Side-chain replacements in a nanobody against a Bacteroidota metallophosphoesterase

The target was a metallophosphoesterase from Bacteroidota, possibly a single domain of it, and the binder was a 125-residue nanobody, numbered sequentially rather than by an antibody scheme. All structures and binding effects were computational predictions, not measurements.

Target sequence: MIEKFLATEYKKRTYEFILTPGGFLTFDFPNNLQYDLDIAKAEKQSVSSLQKEANSGIASFFNNLNPTTFKRLKETADYFTIGIDGFNPTNYQLIELVAVYDLKKGKVISWTGKFYPTEGQKKDLIKINDLDTHFIELNNQRIVILGCHDLNVFSPRGQATANPHGWKKQLADRFKTQCKKFKPEIILQHPHTTDTPNIWNLAWRTVEKEMPNVKHFASGIKYYNRNGVRGDIDKVLEKTKRET

Starting design: QVQLVESGGGSVQAGGSLRLSCAASGYTPSILEMGWFRQAPGKEREGVAALYVLSGRAYYADSVKGRFTVSLDNAKNTVYLQMNSLKPEDTALYYCAASRSSSLPLFDADNYDYWGQGTQVTVSA

The predicted pose of the binder on its target:
């Protein structure tokens, strides 16, 4: 998986990033957090503790990586964006993190994660409430990091659009406002899968209209249809590769 | 490229107030977090207060919550730390810091790309 993404992303113009899908790595919640995470109000300390566990998982991944492959990664890109999921083994709680790993420094330099839950995750997702963490400047380029479902904040047919007074609409509006202030040039998405390329295309058309500085989009997805057959990811992302 | 210059340090008696300023030059729209750290002699550097530039949300260490206020003047590219009800344990070298990202966790010094030289704050009993 990693080497396939390297070849694909490396052949694109000047992008110095390698992306994984969401959930590329996983970890279990540490014991001391398995029973104390039902209160969303303590989110910053809980997120920090889960992030420490996730960071240990990333370190283990690189320690076990073939040294030749790791050297090739460092020669190919400056940054590796990693989807990593934490699961509470005692209930349905989860966190979906994205780490920005600096390949030259050999460490994670930024963390964010999914803030826009699916309907089934409304109660169980530990959301990244600090939306600011999605924004970073690397190599003088303004970058937005998206988790799995986060692109749908831009979809005109999403649940936020159908419920104009709900909390999802308020959340989407806040994120869009911060995007407009930031004026991003690159969007990096970390989906687990998609079986609905039309919804993504609608979201991308909104991005093109509302954020004219976005010139590049990359996604770490392997697209599969509902029969488990690998879809054409280039067709899904075709409009988002407007590199003119 | 970004340079941070602190000012406003000095000596005060316990219960007094000081206002620190940090002027950023070479500012670009890429600064996404600004904050204040401090280091007392023989202690590790610790986070004091920070804010996210895009949202304006401010965060404070528990030891200063309710007494210190961080704010940003975008027009002057200047972040302020208003320090009230000062205590002798607030005595430290105070550093301004800035980042090209908005961090998790907060107050991780490794997430800050730019640092000022520090300004001394001394609080006498």
């Amino acid at each position: 998986m990693i080497e396939k993404f390297l070849a694909t992303e490396y052949k694109k113009r000047t992008y110095e990033f390698i992306l994984t899908p969401g959930g590329f790595l996983t970890f279990d919640f540490p014991n001391n957090l398995q029973y104390d995470l039902d209160i969303a109000k303590a989110e910053k300390q809980s997120v920090s503790s889960l992030q420490k566990e996730a960071n240990s998982g990333i370190a283990s991944f690189f320690n076990n990586l073939n040294p030749t492959t790791f050297k090739r990664l460092k020669e190919t890109a400056d940054y590796f964006t990693i989807g990593i999921d934490g699961f509470n083994p005692t209930n349905y709680q989860l966190i979906e993190l994205v780490a920005v790993y600096d390949l030259k420094k050999g460490k994670v330099i930024s963390w964010t994660g999914k803030f826009y839950p699916t309907e089934g995750q409304k109660k169980d997702l530990i959301k990244i409430n600090d939306l600011d963490t999605h924004f970073i400047e690397l190599n003088n380029q303004r970058i937005v990091i998206l988790g799995c479902h986060d692109l749908n904040v831009f979809s005109p047919r999403g649940q936020a659009t159908a419920n104009p007074h709900g909390w999802k609409k308020q959340l989407a509006d806040r994120f869009k406002t911060q995007c407009k202030k930031f004026k991003p040039e690159i969007i990096l998405q970390h989906p687990h899968t998609t079986d609905t390329p039309n919804i993504w295309n609608l979201a991308w058309r909104t991005v093109e209209k509302e954020m004219p500085n976005v010139k590049h989009f990359a996604s770490g997805i392997k697209y599969y249809n509902r029969n488990g057959v690998r879809g054409d990811i280039d067709k899904v992302l075709e409009k988002t590769k407007r590199e003119t | 490229q970004v340079q941070l210059v602190e000012s406003g340090g000095g000596s005060v008696q316990a219960g007094g107030s000081l206002r620190l300023s940090c002027a950023a030059s070479g500012y670009t729209p890429s600064i996404l977090e600004m904050g204040w750290f401090r280091q007392a002699p023989g202690k590790e550097r610790e986070g004091v207060a920070a804010l996210y530039v895009l949202s304006g949300r401010a965060y404070y260490a528990d030891s200063v919550k309710g007494r210190f206020t961080v704010s940003l003047d975008n027009a002057k590219n200047t972040v302020y730390l208003q320090m009230n009800s000062l205590k002798p344990e607030d005595t430290a070298l105070y550093y301004c810091a800035a980042s090209r990202s908005s961090s998790l966790p907060l107050f991780d010094a490794d997430n800050y790309d730019y640092w000022g030289q520090g300004t001394q704050v001394t609080v006498s009993a």

The starting design engaged the target with all three CDR loops. CDR1 lay against the target's Phe135–Glu137 strand and helical Phe182, while CDR2 faced target Asp130, Asp132 and Lys181. CDR3 ran along the same strand and set Leu104 among target Val47, Trp111, Ile128 and Thr133. Every replacement below was made in the binder.

1. Evaluated Arg57→Lys in CDR2, where arginine formed a salt bridge with target Asp130 but lay near the like charge of target Lys44. This binder was predicted to bind about as strongly as the running best, the starting design, which stayed. Lysine kept the salt bridge, so either cation seemed adequate.

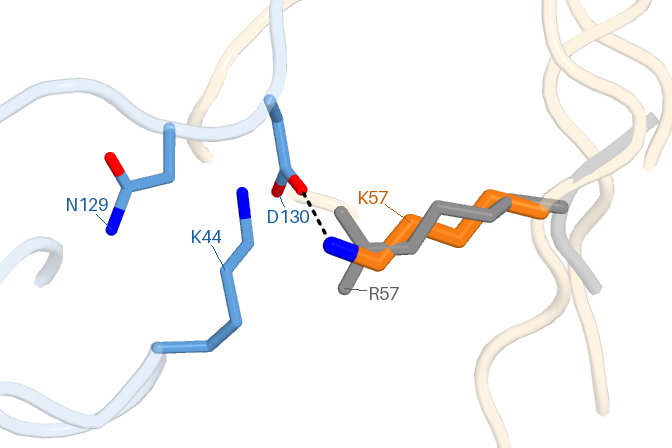
Arg57→Lys beside target Lys44, Asn129 and Asp130, with the old side chain gray, the new one orange and target residues blue. These views use one predicted model apiece and draw its polar contacts as dashes; the discussion ignores those that don't recur across predictions.

2. Thr28→His replaced a CDR1 residue with no persistent target contact. Binding was expected to stay roughly level with the running best, and the replacement was not kept. Histidine found no steady partner either, and a new hydrogen bond from Tyr52 to target Lys44 brought no evident benefit.

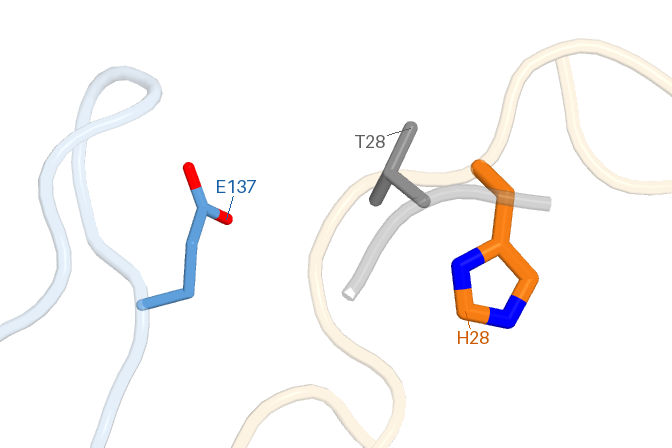
Thr28→His near target Glu137.

3. Leu32→Asp and Tyr59→Met came together. Leu32 had packed against target Phe135, Ile136 and Phe182, while Tyr59 touched target Lys44 and hydrogen-bonded to target Asp130. Predicted binding deteriorated sharply, and no reliable pose emerged. A charge on a hydrophobic patch and the loss of tyrosine's hydroxyl were both plausible causes.

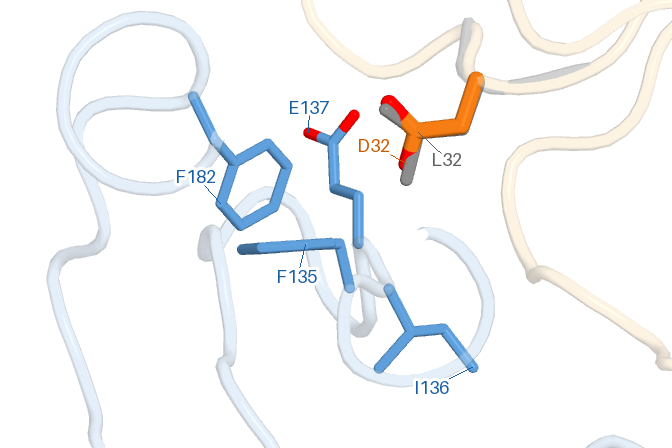
Leu32→Asp, overlaid on the earlier pose, with target Phe135, Ile136, Glu137 and Phe182.

4. Logged Ser102→Gly in CDR3, where serine rested on target Asp132 and hydrogen-bonded to its backbone. Predicted affinity improved, making this the running best. Glycine formed backbone-to-backbone hydrogen bonds with target Thr133 and Phe135, and Ser101 gained a hydrogen bond to target Ser110. Removing the side chain probably let the loop settle against the target's main chain.

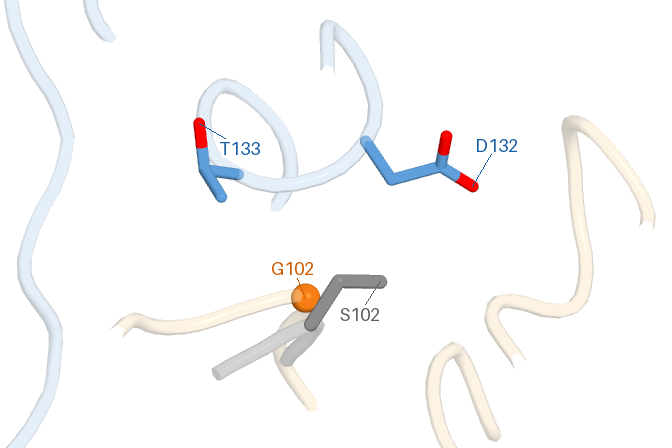
Ser102→Gly beside target Asp132 and Thr133.

5. Asn111→Tyr changed a CDR3 residue that only grazed target Ile109. In this binder, the replacement boosted predicted binding and was carried forward. Tyrosine packed against target Val108, Ile109 and Trp111 and hydrogen-bonded to the tryptophan. Its ring likely covered a hydrophobic strand surface that the short, polar asparagine had left unused.

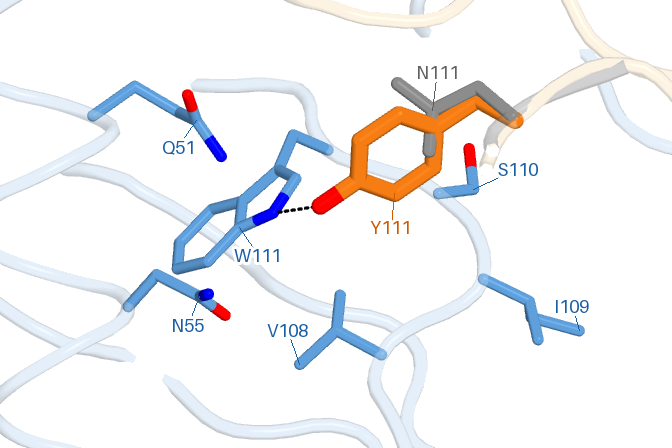
Asn111→Tyr with target Gln51, Asn55 and Val108 through Trp111.

6. Gly102→Val added a branched side chain where glycine bonded to the backbone of target Thr133 and Phe135. It was a predicted loss for binding, so glycine stayed. Valine packed against target Asp132 and Thr133, but both backbone bonds disappeared, as did Ser30's hydrogen bond to target Glu137. The bulk apparently held the loop off the target.

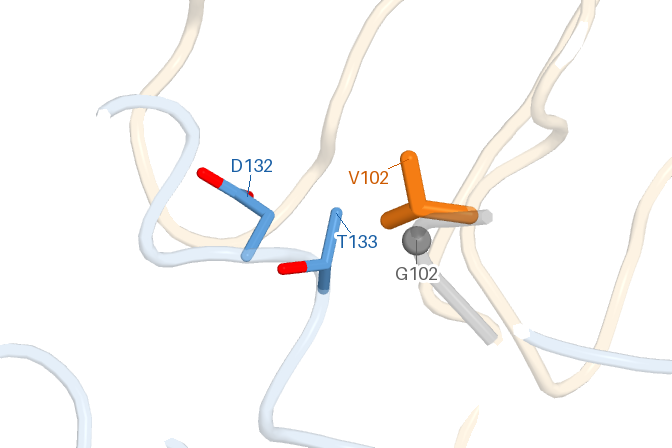
Gly102→Val beside target Asp132 and Thr133.

7. Evaluated Pro29→Gln with Ser101→Trp. Pro29 had merely brushed target Glu137, while Ser101 hydrogen-bonded to target Ser110 and touched target Ile136. This binder was predicted to bind far more weakly than the running best. Gln29 made no lasting contact. Trp101 packed against target Ile109, Ser110, Ile136 and Leu138 and bonded to the Ile109 backbone, but Ser30 and Leu54 lost hydrogen bonds to target Glu137 and Asp132, respectively. The indole may have displaced the other loops, or losing proline may have loosened CDR1.

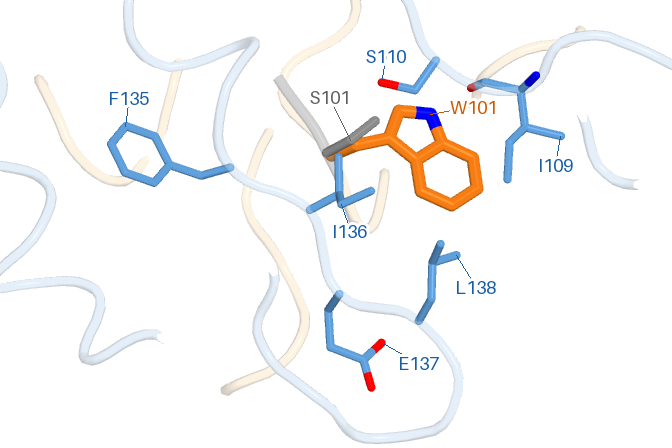
Ser101→Trp among target Ile109, Ser110 and Phe135 through Leu138.

8. Ser55→Arg altered a CDR2 residue that hydrogen-bonded to target Asp132 through both backbone and side chain. Binding was expected to fall far below the running best, and the variant had no dependable pose. Although arginine complements an acidic surface in charge, it was probably too long for a place where serine fitted closely.

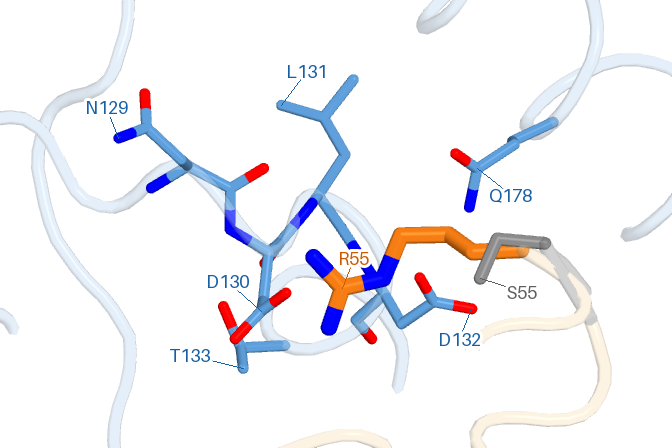
Ser55→Arg, overlaid on the earlier pose, with target Asn129 through Thr133 and Gln178.

9. Ser101→Asn enlarged the residue touching target Ser110 and Ile136. Predicted binding deteriorated greatly. The nanobody adopted a different pose, with asparagine only skimming target Lys107. Together with the tryptophan variant, this suggested that the site between the two target strands suited a small side chain.

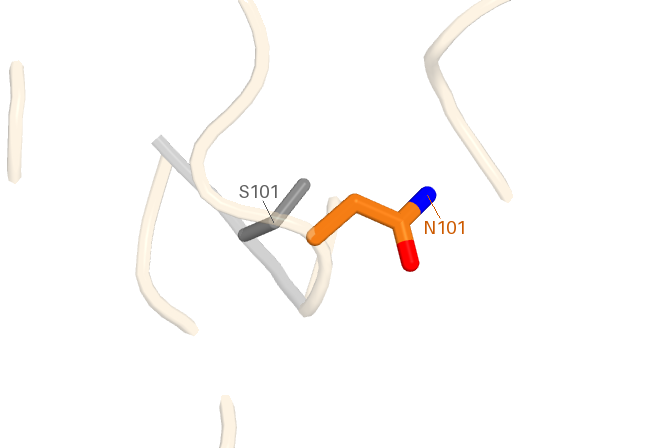
Ser101→Asn, with the earlier binder overlaid on the new pose and no target residue near enough to draw.

10. Logged Arg57→Lys with Pro105→Gly. Arg57 had paired with target Asp130, and Pro105 in CDR3 had rested on target Gln51. Predicted affinity improved, and both replacements entered the running best. Lys57 kept the salt bridge, Gly105 hydrogen-bonded through its backbone to target Gln51, and the backbones of Ser103 and Leu104 bonded to target Lys44. Tyr52 replaced Tyr59 as a hydrogen-bond partner of target Asp130. Lys57 alone had been neutral earlier, hinting that a more flexible loop helped, but Gly105 was never tested alone.

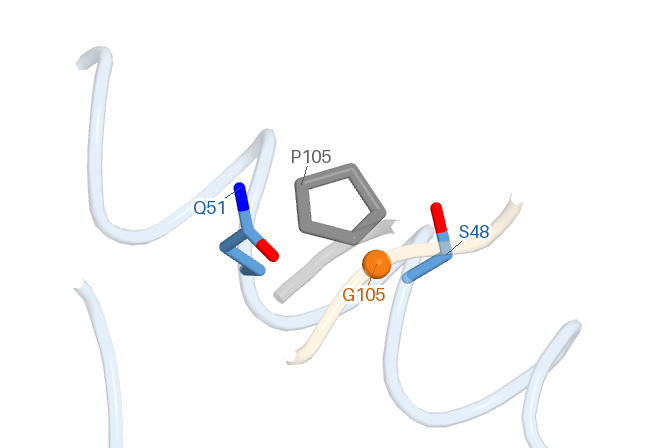
Pro105→Gly beside target Ser48 and Gln51.

11. Leu32→Thr, Leu104→Ile and Tyr111→Leu were combined. Leu32 had contacted target Phe135 and Phe182; Leu104, target Val47, Gln51, Trp111, Ile128 and Thr133; and Tyr111, target Val108, Ile109 and Trp111. In this binder, the set greatly reduced predicted binding, leaving no credible pose. Reshaping three hydrophobic contacts at once probably spoiled the fit, though their shares could not be separated.

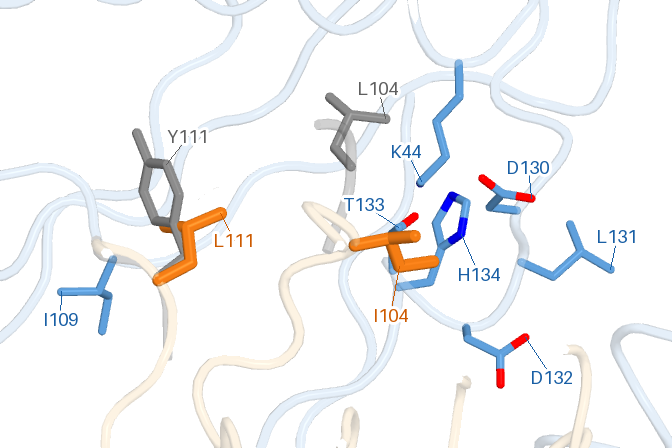
Leu104→Ile and Tyr111→Leu, overlaid on the earlier pose, with target Lys44, Ile109 and Asp130 through His134.

12. Glu33→Leu, Gly56→Asp and Leu106→Ile came together. Only Leu106, in CDR3, had steady contacts, packing against target Lys44 and Gln45 and bonding through its backbone to target Ser48. The set was a predicted gain for binding and became the running best. Leu33 and Asp56 made no steady contacts, and Ile106 kept only target Lys44. Elsewhere, Leu32 regained target Ile136, Tyr52 reached target Thr133 and Tyr59 again bonded to target Asp130, while several other hydrogen bonds vanished. These contacts did not clearly explain the gain.

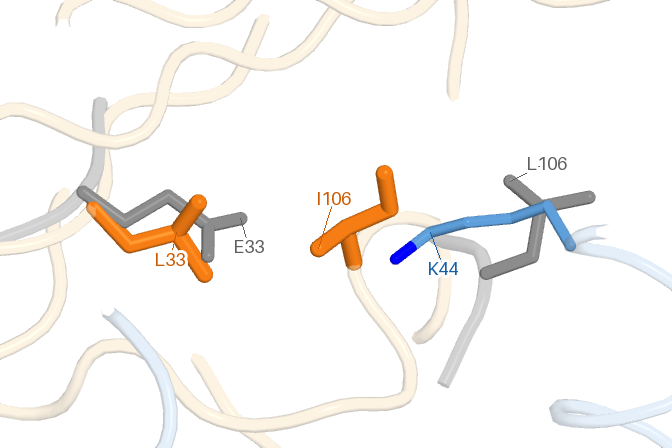
Leu106→Ile and Glu33→Leu with target Lys44, the earlier binder overlaid on the new pose.

13. Evaluated Leu32→Trp with Arg100→Ile. Leu32 had lain against target Phe135, Ile136 and Phe182, while Arg100 in CDR3 paired with the backbone of target Glu137 and sat near the like charge of target Lys105. This binder was predicted to bind more weakly than the running best. Ile100 kept the backbone bond and packed against target Glu137. Trp32 hydrogen-bonded to that glutamate but retained only Phe182 of the hydrophobic patch. Poorer packing there was a plausible cause, though neither replacement was isolated.

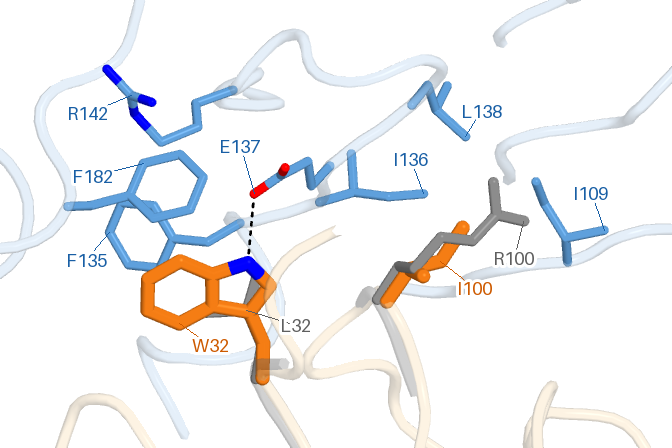
Arg100→Ile and Leu32→Trp with target Ile109, Phe135 through Leu138, Arg142 and Phe182.

14. Gly102→Ser restored the original residue where glycine now bonded to the backbone of target Phe135. Binding was expected to decrease relative to the running best. Serine kept that bond and touched target Asp132, while Leu54 lost contact with target Gln178. The bond alone therefore did not explain glycine's advantage, which more likely lay in its small size or backbone freedom.

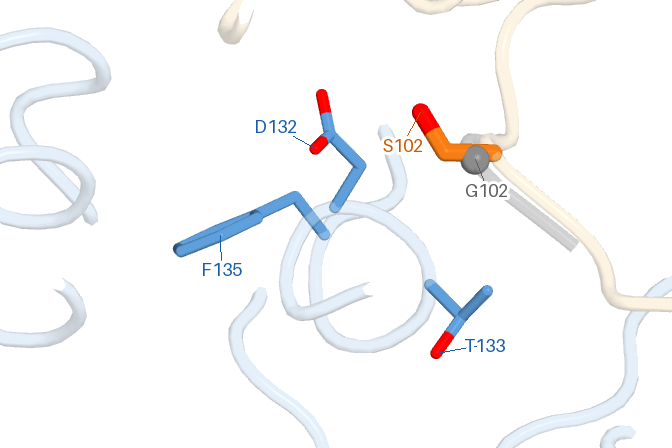
Gly102→Ser beside target Asp132, Thr133 and Phe135.

15. Tyr52→Gln removed a CDR2 ring that lay across target Asp130, Asp132 and Thr133. Predicted binding deteriorated. Glutamine touched only target Asp132, Tyr59 stopped packing against target Asp130, and Asp110 lost its backbone bond to target Lys107. Even this polar surface seemed to favor a broad, rigid ring over a flexible amide.

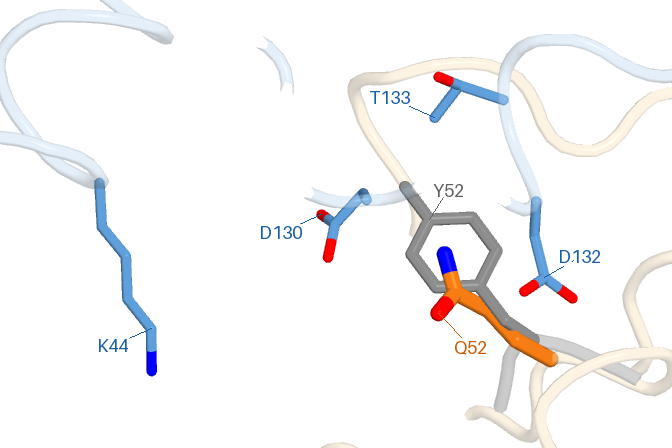
Tyr52→Gln with target Lys44, Asp130, Asp132 and Thr133.

16. Logged Ser30→Asp, Tyr52→Val and Asp113→Tyr. Ser30 had hydrogen-bonded to target Glu137 through backbone and side chain, Tyr52 had covered target Asp130, Asp132 and Thr133, and Asp113 had just reached target Lys105. Predicted affinity worsened markedly, with no trustworthy pose. Repulsion between Asp30 and target Glu137 and the loss of the Tyr52 ring could each have contributed.

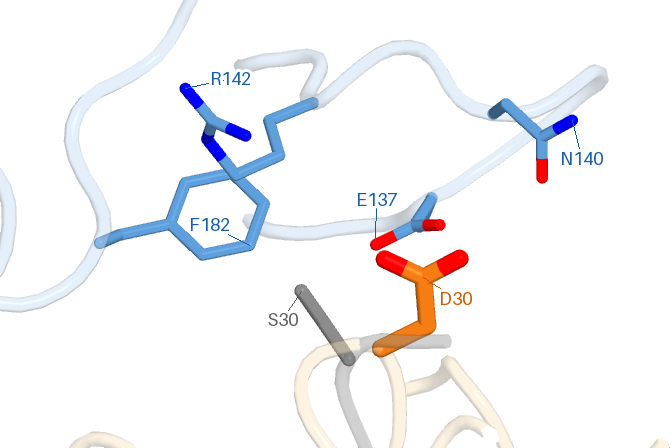
Ser30→Asp, overlaid on the earlier pose, with target Glu137, Asn140, Arg142 and Phe182.

17. Leu54→Lys, Ser55→Ala and Leu104→Val were combined. Leu54 had packed against target Phe135, Gln178 and Phe182, Ser55 had bonded to target Asp132, and Leu104 had filled the site around target Val47, Trp111 and Ile128. In this binder, the set severely reduced predicted binding, and no pose was well defined. It put a charge on aromatic residues, removed a hydroxyl and shortened a hydrophobic anchor, any of which might have mattered.

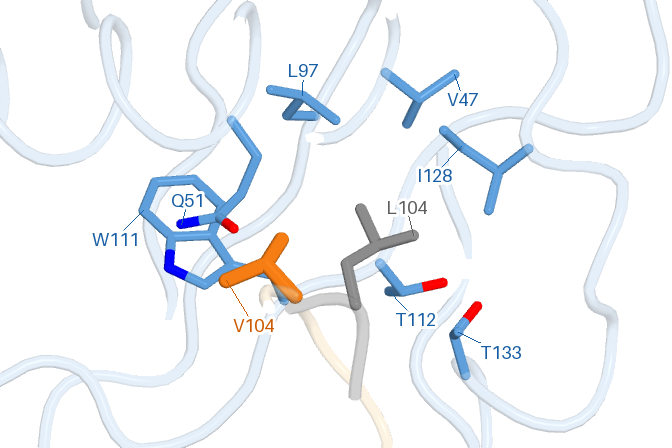
Leu104→Val, overlaid on the earlier pose, among target Val47, Gln51, Leu97, Trp111, Thr112, Ile128 and Thr133.

The best design overall was variant 12, carrying Glu33→Leu, Gly56→Asp, Arg57→Lys, Ser102→Gly, Pro105→Gly, Leu106→Ile and Asn111→Tyr. It was predicted to bind far better than the starting design, with a confidently modelled interface.

Final design: QVQLVESGGGSVQAGGSLRLSCAASGYTPSILLMGWFRQAPGKEREGVAALYVLSDKAYYADSVKGRFTVSLDNAKNTVYLQMNSLKPEDTALYYCAASRSGSLGIFDADYYDYWGQGTQVTVSA

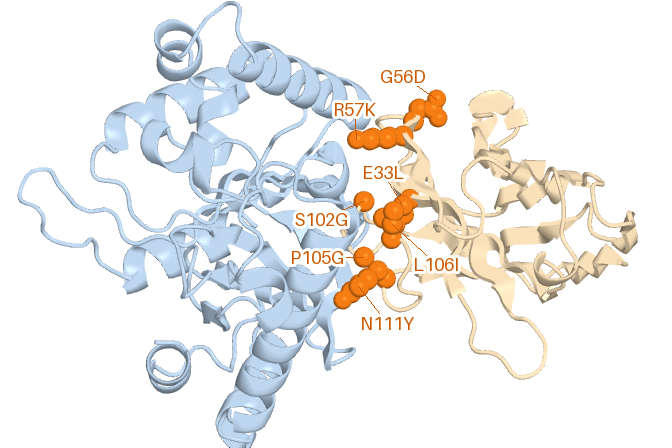
The final complex, with the target pale blue, the binder pale orange and side chains differing from the start as orange spheres.

For this target, the predictions favored a CDR3 lying close against the Phe135–Glu137 strand, with a small serine at binder position 101 and glycine at 102. They also favored tyrosine at binder position 111, covering target Val108, Ile109 and Trp111. Leucines at binder positions 32 and 54 covered target Phe135 and Phe182, and Leu104 filled the site by target Val47 and Ile128, although these three were only ever replaced in combinations.

Around target Asp130 and Asp132, the favored binder offered a ring at 52, a small hydroxyl at 55, either cation at 57 and tyrosine at 59, while its Ser30 bonded to target Glu137. The predictions argued most directly against enlarging binder positions 55, 101 or 102 and against exchanging the ring at 52 for an amide. More tentatively, they disfavored charges on the hydrophobic patch, an acid facing target Glu137 and branching next to the backbone at binder position 104.